Side-chain changes in an antibody Fv designed against FlbD

A proline in a surface loop, with acidic residues on either side, marks the site on the bacterial flagellar protein FlbD that this antibody Fv is modelled to occupy. All structures and outcomes described here are computed predictions, not measurements. Residues are numbered sequentially along each chain, not by an antibody scheme.

Target sequence: MIKVKRLNGKEFVVNSDLILYVEETPDTVITLTTGQKIVVAETVDEIIDKVVDFKSKPIMYIRKMEGKEV

Starting design: VH: QVQLVQSGAEVKKPGASVKVSCKASGYTFLSYYMHWVRQAPGQGLEWMGRILPSTGSTKYAPRLQDRVTMTRDTSTSTVYMELSSLRSEDTAVYYCARLVSALDPYRSYWGQGTTVTVSS VL: DVVMTQSPLSLPVTLGQPASISCKSSQSLVDLDGKNYLNWFQQRPGQSPRRLIYEASNRVSGVPDRFSGSGSGTDFTLKISRVEAEDVGVYYCMQSIHSQLTFGQGTRLEIK

Predicted complex (target, then binder):
């Protein structure tokens, strides 16, 4: 789940597991696995960073628990 | 009707800066990128950059990146383009434009152009 | 950078005759959705540019049907079936496949 913005700045949440591809042509367009297209204010690189940051949260929690075991 | 109204002509000396305004009306200002395109006398169109009014996010042409700044005022639906360290080759007509959009893939809307003359 | 190359750069045409303008890009303008992100603009003398063609071949509403676009990938053509006096001006192709937009050099169409 990542927070993104419409071009007018309104925030909404996208299930990142349902993203098929993201293109800048020239506006950033997220295409979902359903075929639905969503125009967002973020760049492709910003979307990638948000997905990476979201997916790293479980790993950081696991590392925190492993440190307690040490 | 979509209208883009630009500030008036400017005469500048080399090394100065210029700031051109573009007031938008007739559409949802926050929902579309605003682009800047310039055209030197007798020359073609050169894309300078874009700004998203809702966030202020910008992207500039690499050869101008060090000298161009784009800003906006959402309360007046106005975008600004500032070009610093002016040279004679910066003499051009400067256009603001709503060029291409995923939300409206069909038309473009252009300001009337602002002539900037750089002379000693 | 995507380099857009137009030919010819100067195009004198007799009224009522066809005109053809070529635009070539240094990279493919087809993206994952199968669309060609190539645009044609017209700039009449003393005026701001206007968009004629979007997605390589689609006319903007209000553009006369004597204008047509074709091509795919890297090679594109704008045709005017019968040139009229109002068609005088400079024609630009522009790629929109990337956020850094680039124009061709322009083709000056004149009546001879």
């Amino acid at each position: 789940m990542i927070k993104v913005k419409r071009l007018n700045g309104k925030e909404f949440v996208v299930n990142s597991d349902l993203i098929l591809y993201v293109e800048e042509t020239p506006d950033t367009v997220i295409t979902l696995t359903t075929g639905q297209k969503i125009v967002v204010a973020e760049t492709v690189d910003e979307i990638i960073d948000k997905v990476v940051d979201f997916k790293s949260k479980p790993i950081m929690y696991i590392r925190k628990m492993e440190g307690k075991e040490v | 009707q979509v209208q883009l109204v630009q500030s008036g002509a400017e005469v500048k000396k080399p090394g100065a800066s210029v700031k051109v305004s573009c007031k938008a009306s007739g559409y949802t200002f926050l929902s579309y990128y605003m682009h800047w395109v310039r055209q030197a006398p007798g020359q073609g169109l050169e894309w300078m950059g874009r700004i998203l009014p809702s966030t202020g996010s910008t992207k500039y042409a690499p050869r101008l990146q060090d000298r161009v700044t784009m800003t906006r005022d959402t309360s007046t639906s106005t975008v600004y383009m500032e070009l610093s360290s002016l040279r004679s080759e910066d003499t051009a007509v400067y256009y603001c434009a709503r060029l291409v959009s995923a939300l409206d893939p069909y038309r473009s809307y252009w300001g009337q152009g602002t002539t900037v003359t750089v002379s000693s | 950078d995507v380099v857009m190359t137009q030919s010819p750069l100067s195009l004198p045409v007799t009224l009522g005759q066809p005109a053809s303008i070529s635009c070539k890009s240094s990279q493919s303008l087809v993206d994952l959705d199968g669309k060609n992100y190539l645009n044609w603009f017209q700039q009449r003398p003393g005026q701001s540019p206007r968009r004629l063609i979007y997605e390589a071949s689609n006319r903007v509403s209000g553009v006369p049907d004597r204008f047509s676009g074709s091509g795919s990938g890297t090679d594109f053509t704008l045709k005017i079936s019968r040139v009229e006096a109002e068609d005088v001006g400079v024609y630009y192709c522009m790629q929109s496949i990337h956020s850094q937009l680039t124009f061709g050099q322009g083709t000056r169409l004149e009546i001879k």

At the start, target Pro26 lies against heavy-chain Val100 and light-chain Leu101, while heavy-chain Tyr33 and Ala102 meet target Asp27. The first light-chain loop faces target Tyr21, Glu23 and Thr25. Heavy-chain Leu30, Leu52, Ser54 and Leu103 gather around target Leu7 and Asn8. Each trial is made from, and compared with, the best design so far.

Trial 1. Heavy-chain R50T with light-chain L32Q and S99R is predicted to be neutral and is not kept. Heavy-chain Thr50 loses the arginine's salt bridge to target Glu24 and its hydrogen bond to the Pro26 backbone. Light-chain Arg99 makes both and also bonds to target Thr28, so one arginine may compensate for the other. Light-chain Gln32 keeps the leucine's contacts.

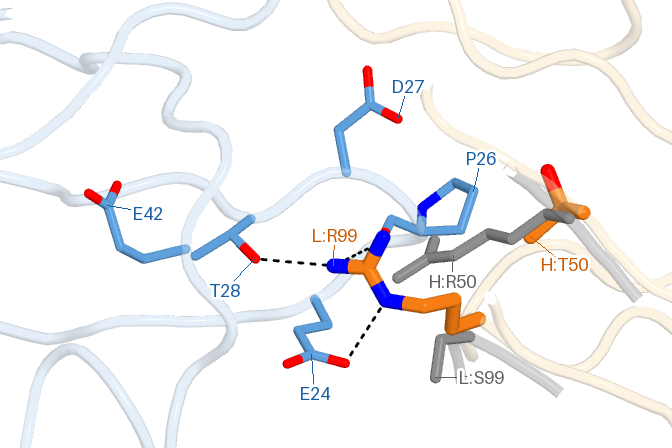
Light-chain S99R and heavy-chain R50T near target Glu24, Pro26 and Thr28, with old side chains gray, new ones orange and target residues blue. Dashes in these pictures mark polar contacts in a single prediction; the discussion ignores those that don't recur across predictions.

Trial 2. Heavy-chain S31D with light-chain Y37R is predicted to be beneficial, and both changes are carried forward. Light-chain Arg37 rests on target Thr25 as the tyrosine does, and heavy-chain Asp31, like the serine, only grazes target Leu7 and Asn8. These contacts do not explain the gain, although a positive charge may suit the acidic stretch around target Thr25.

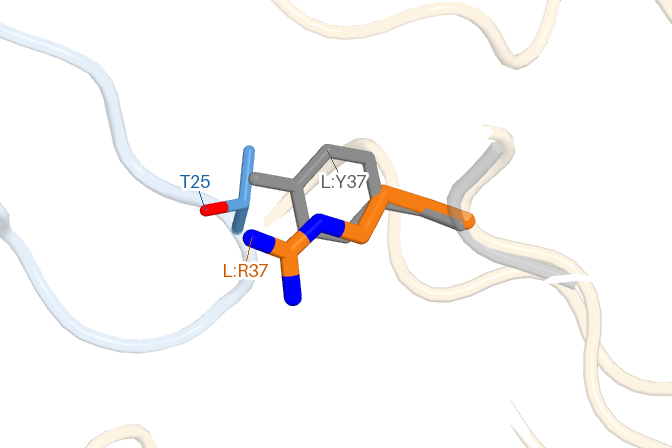
Light-chain Y37R beside target Thr25.

Trial 3. Heavy-chain D31K and L52F with light-chain D31R are far inferior by the score. The variant has no reliable placement, despite removing a negative charge near target Glu23. Heavy-chain Leu52 normally fits against target Leu7 and Ala41, where a ring may be too bulky, but either charge reversal could also contribute.

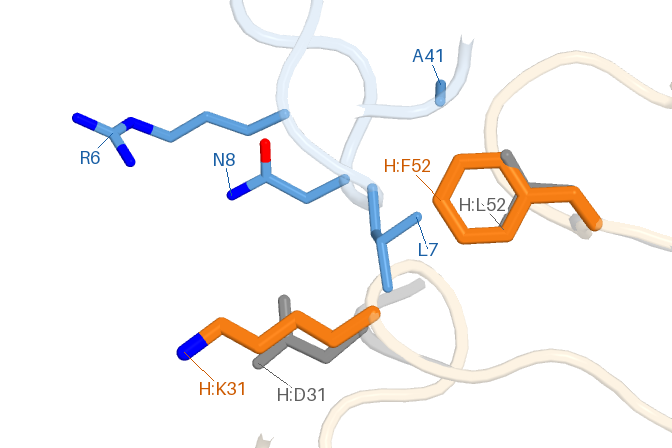
Heavy-chain L52F and D31K overlaid on the earlier pose, near target Leu7, Asn8 and Ala41.

Trial 4. Heavy-chain S101K with light-chain H98M is predicted to be strongly deleterious, and no dependable complex emerges. The original serine only skims target Asp27, and the histidine sits at the margin of target Glu24 and Pro26. Such slight contacts leave the loss unexplained.

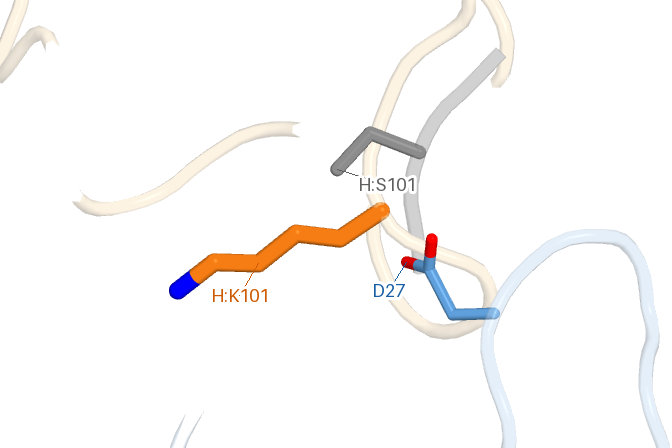
Heavy-chain S101K beside target Asp27.

Trial 5. Heavy-chain S54N with light-chain D33P and I97V is far inferior by the score. Heavy-chain Asn54 stays against target Asn8 but lacks the serine's hydrogen bond to the Leu7 backbone. In the best design so far, light-chain Asp33 hydrogen-bonds to target Tyr21 and forms a salt bridge with Lys37; proline merely rests on Tyr21. Light-chain position 97 remains peripheral, so the lost polar bonds are the likelier cause.

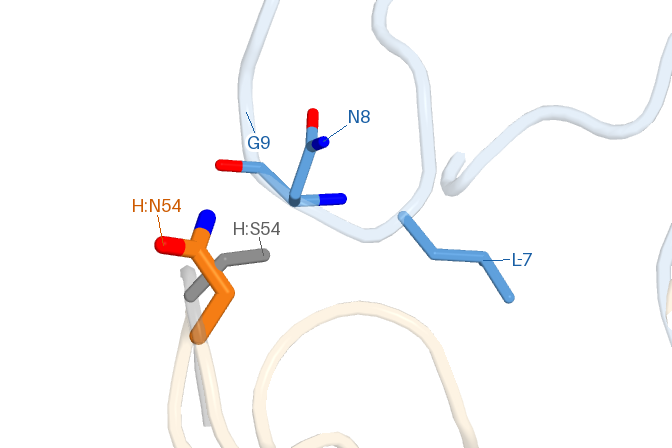
Heavy-chain S54N with target Leu7, Asn8 and Gly9.

Trial 6. Combining heavy-chain S54N with light-chain I97L and S99Y is predicted to be strongly deleterious. The bond to the target Leu7 backbone disappears again, and light-chain Tyr99 gives up the serine's hydrogen bond to target Glu24, while Leu97 stays marginal. Heavy-chain Ala102 also loses its packing, and light-chain Leu32 its backbone bond to target Glu23. A new salt bridge from heavy-chain Lys59 to target Glu24 apparently cannot compensate.

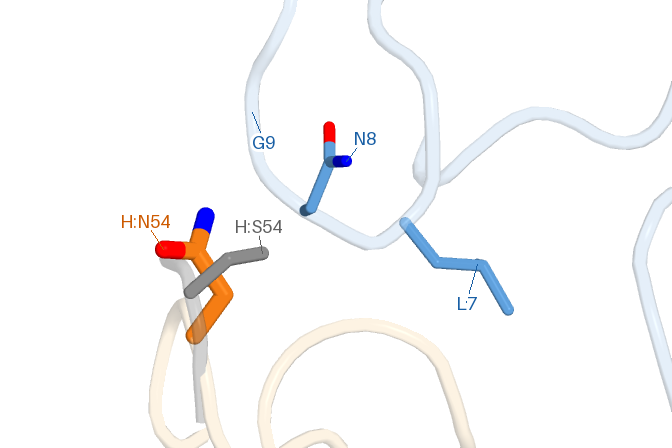
Heavy-chain S54N beside the target loop from Leu7 to Gly9.

Trial 7. Light-chain D33G and L101D are inferior by the score. Glycine has no side chain to reach target Tyr21 or Lys37, and aspartate largely gives up the leucine's contact with target Pro26. Hydrogen bonds from heavy-chain Arg50 and light-chain Ser99 also vanish. A carboxylate is probably a poor partner for a nonpolar ring in acidic surroundings.

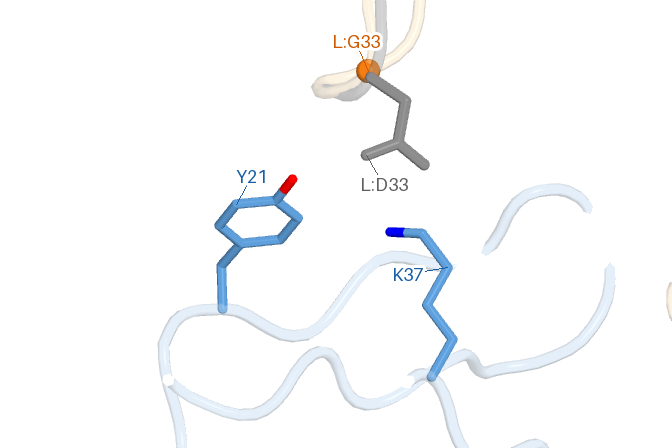
Light-chain D33G with target Tyr21 and Lys37.

Trial 8. Heavy-chain L30N and S54F are predicted to be strongly deleterious. Both positions still touch target Asn8, and the phenylalanine extends to Gly9, but it has no hydroxyl to bond to the Leu7 backbone. Heavy-chain Ala102 also leaves target Val39. Added nonpolar surface seems a poor substitute for the serine's bond.

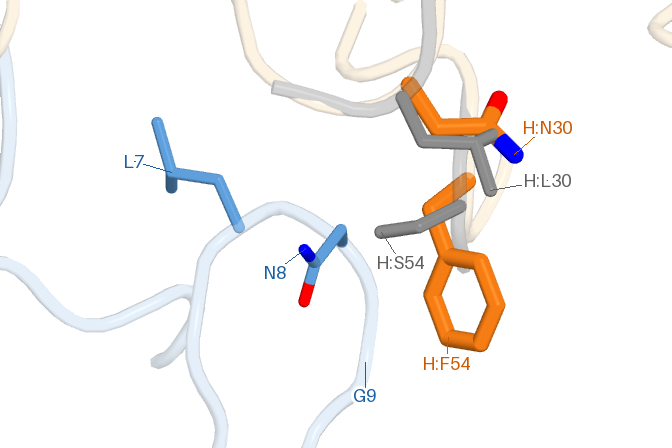
Heavy-chain S54F and L30N near target Leu7, Asn8 and Gly9.

Trial 9. Heavy-chain L30F with light-chain L32I is far inferior by the score. The phenylalanine gains a backbone-to-backbone hydrogen bond with target Asn8. The isoleucine keeps target Tyr21 but loses both packing and the backbone bond to Glu23. Light-chain Asp33 loses its polar bonds and Arg37 its packing, suggesting that branching near the backbone may shift this loop.

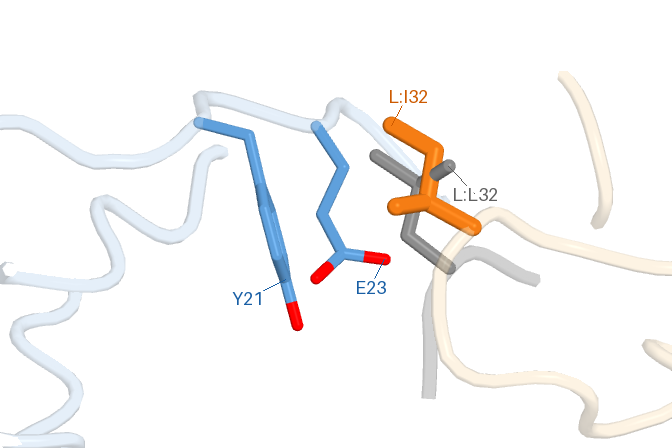
Light-chain L32I with target Tyr21 and Glu23.

Trial 10. Heavy-chain L52Y and L103F are predicted to be strongly deleterious, leaving the binding geometry uncertain. Both original leucines touch target Leu7, with the first also reaching Ala41 and the second Val39. This nonpolar patch may lack room for rigid aromatic rings.

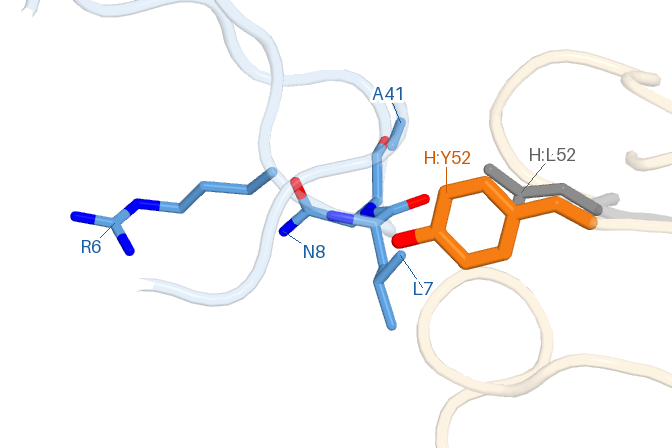
Heavy-chain L52Y overlaid on the earlier pose, near target Leu7 and Ala41.

Trial 11. Heavy-chain L52F with light-chain R37S is far inferior by the score, and the complex cannot be modelled with confidence. Every aromatic replacement of heavy-chain Leu52 shares this result, consistent with crowding at target Leu7 and Ala41. None is tested alone, however, and removing the arginine from target Thr25 may matter too.

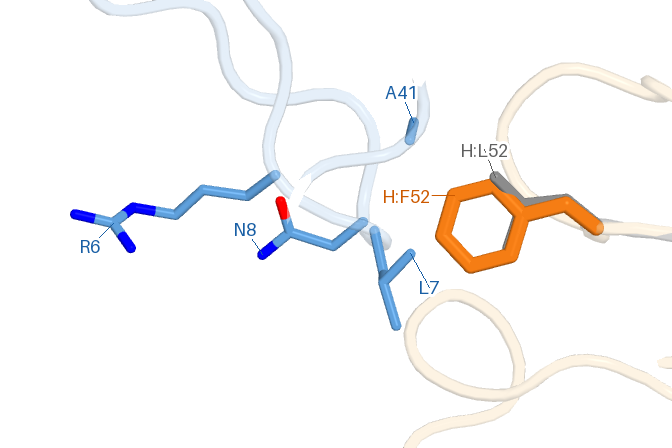
Heavy-chain L52F superimposed on the earlier pose, with target Arg6, Leu7, Asn8 and Ala41.

Trial 12. Heavy-chain D31K and S54R with light-chain R37T are predicted to be strongly deleterious, with no trustworthy placement. The changes remove the hydroxyl bonded to target Leu7 and the arginine resting on Thr25. They also put long positive side chains near target Lys5 and Arg6, which may repel them.

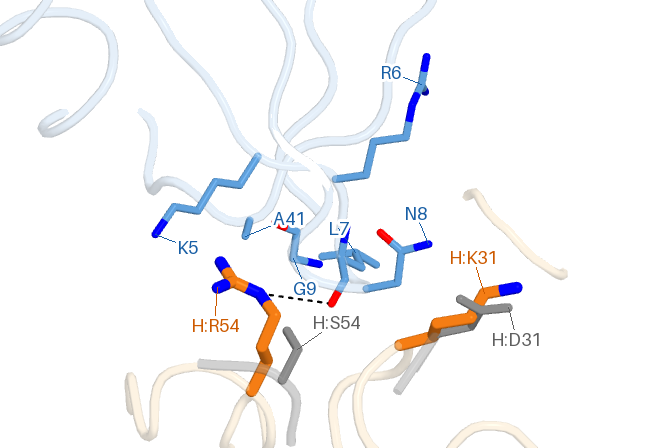
Heavy-chain S54R and D31K near target Lys5, Arg6, Leu7 and Asn8.

Trial 13. Heavy-chain D31N, Y33F and S57A are far inferior by the score. Local contacts offer no explanation: the asparagine remains peripheral, the phenylalanine still lies on target Asp27, and the alanine, like the serine, makes no lasting contact. The cost may be indirect, since light-chain Leu32 parts from target Glu23 and light-chain Asp33 loses its bond to target Tyr21.

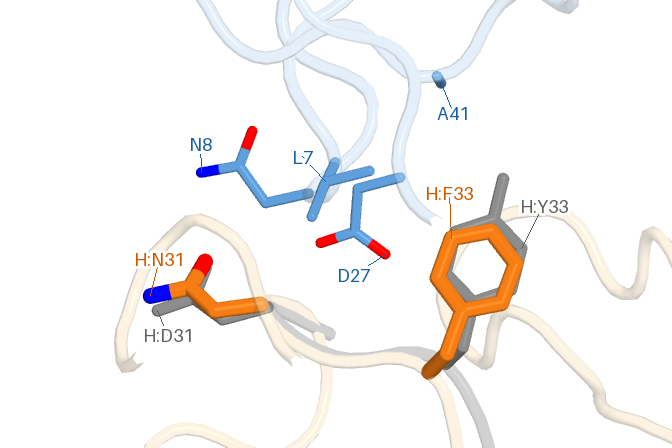
Heavy-chain Y33F and D31N with target Leu7, Asn8 and Asp27.

Trial 14. Heavy-chain S54L and A102Q with light-chain S99F are predicted to be strongly deleterious. Serines that bond to the target Leu7 backbone and to Glu24 become larger, nonpolar residues, and a longer side chain replaces the alanine against target Asp27 and Val39. Without a reliable structure, these effects cannot be separated.

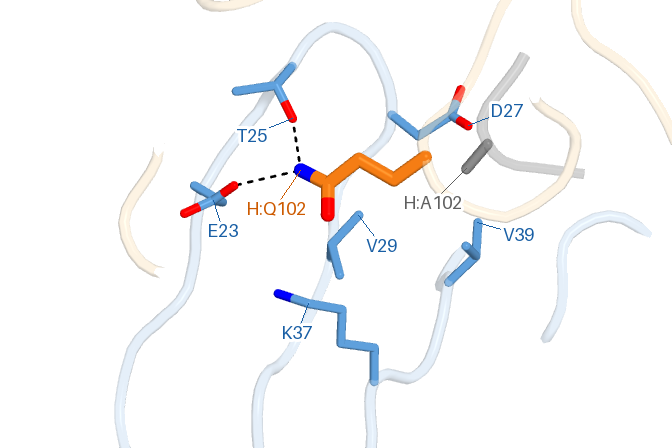
Heavy-chain A102Q near target Thr25, Asp27, Val29 and Val39.

Trial 15. Heavy-chain T55I and A102Q with light-chain L32G are superior by the score, and all are carried forward. Heavy-chain Gln102 keeps the alanine's packing and its backbone bond to target Asp27, reaches Val29, and hydrogen-bonds to the side chain and backbone of Thr25. Its methylenes and amide plausibly suit this mixed surface, which suggests that the serine replacements account for the loss in trial 14. Light-chain Gly32 gives up the leucine's packing but bonds through its backbone to target Tyr21 as well as Glu23. Heavy-chain Ile55 only brushes target Lys5, Gly9 and Ala41. No single change can be given the credit.

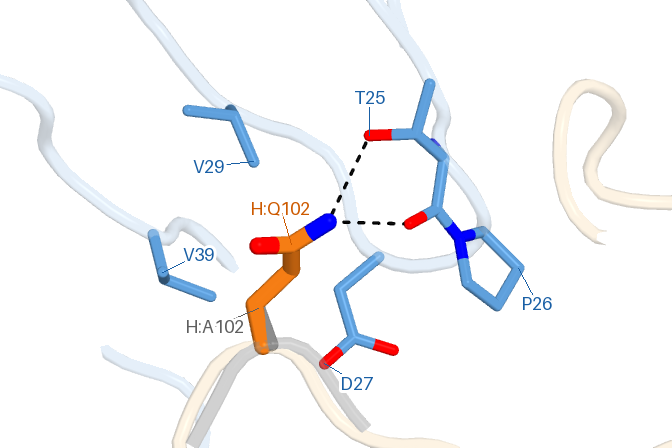
Heavy-chain A102Q with target Thr25, Pro26, Asp27, Val29 and Val39.

Trial 16. Heavy-chain Q102H with light-chain I97L is predicted to be deleterious. Histidine preserves the glutamine's hydrogen bonds, and light-chain position 97 stays at the rim. However, heavy-chain Leu103 loses contact with target Leu7 and Val39, perhaps because the stiffer ring next to it displaces the loop.

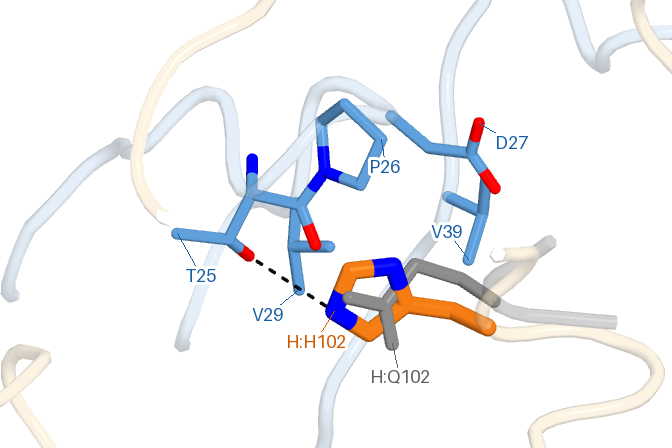
Heavy-chain Q102H with target Thr25, Asp27, Val29 and Val39.

Trial 17. Heavy-chain S54D and I55T are far inferior by the score. Aspartate still touches target Asn8 but cannot donate the serine's hydrogen bond to the Leu7 backbone. The restored threonine has no lasting contact, and heavy-chain Leu103 leaves target Leu7. Heavy-chain Asp31 gains a bond to target Asn8, as in trials 5, 6 and 8, again without offsetting the loss.

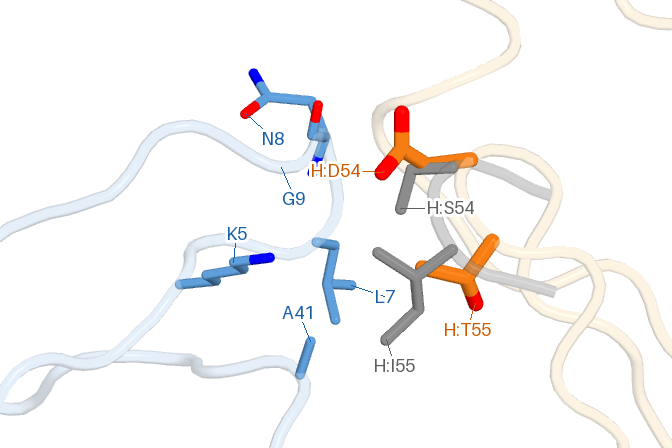
Heavy-chain S54D and I55T near target Lys5, Leu7, Asn8 and Ala41.

The best design overall comes from trial 15. It carries heavy-chain S31D, T55I and A102Q and light-chain L32G and Y37R. It is far superior to the start by the score, and its interface is predicted with confidence.

Final design: VH: QVQLVQSGAEVKKPGASVKVSCKASGYTFLDYYMHWVRQAPGQGLEWMGRILPSIGSTKYAPRLQDRVTMTRDTSTSTVYMELSSLRSEDTAVYYCARLVSQLDPYRSYWGQGTTVTVSS VL: DVVMTQSPLSLPVTLGQPASISCKSSQSLVDGDGKNRLNWFQQRPGQSPRRLIYEASNRVSGVPDRFSGSGSGTDFTLKISRVEAEDVGVYYCMQSIHSQLTFGQGTRLEIK

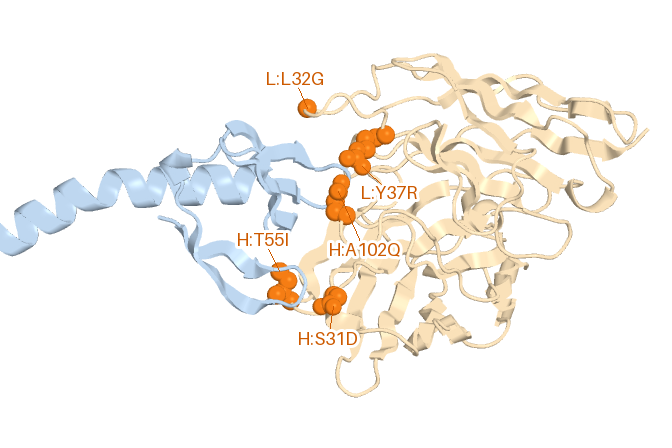
The final complex, with the target pale blue, the binder pale orange and side chains that differ from the start as orange spheres.

Around target Pro26, the predictions favor nonpolar packing bordered by hydrogen-bond donors. Heavy-chain Val100 and light-chain Leu101 cover the proline, heavy-chain Arg50 bonds to its backbone, and light-chain Ser99 bonds to target Glu24. Light-chain Arg37 lies on target Thr25, and heavy-chain Tyr33 on target Asp27. At heavy-chain position 102, a flexible glutamine spans target Thr25 and the nearby valines.

At target Leu7 and Asn8, the predictions favor leucines at heavy-chain positions 30, 52 and 103 and a small hydroxyl at 54. At target Tyr21, Glu23 and Lys37, they favor aspartate at light-chain position 33 and a residue at 32, such as glycine, that preserves backbone bonding.

They disfavor aromatic rings at heavy-chain position 52 or light-chain position 99, replacement of heavy-chain Ser54 or light-chain Asp33, and changes that pull the first light-chain loop away from target Glu23. Because every trial combines changes, each preference remains an inference.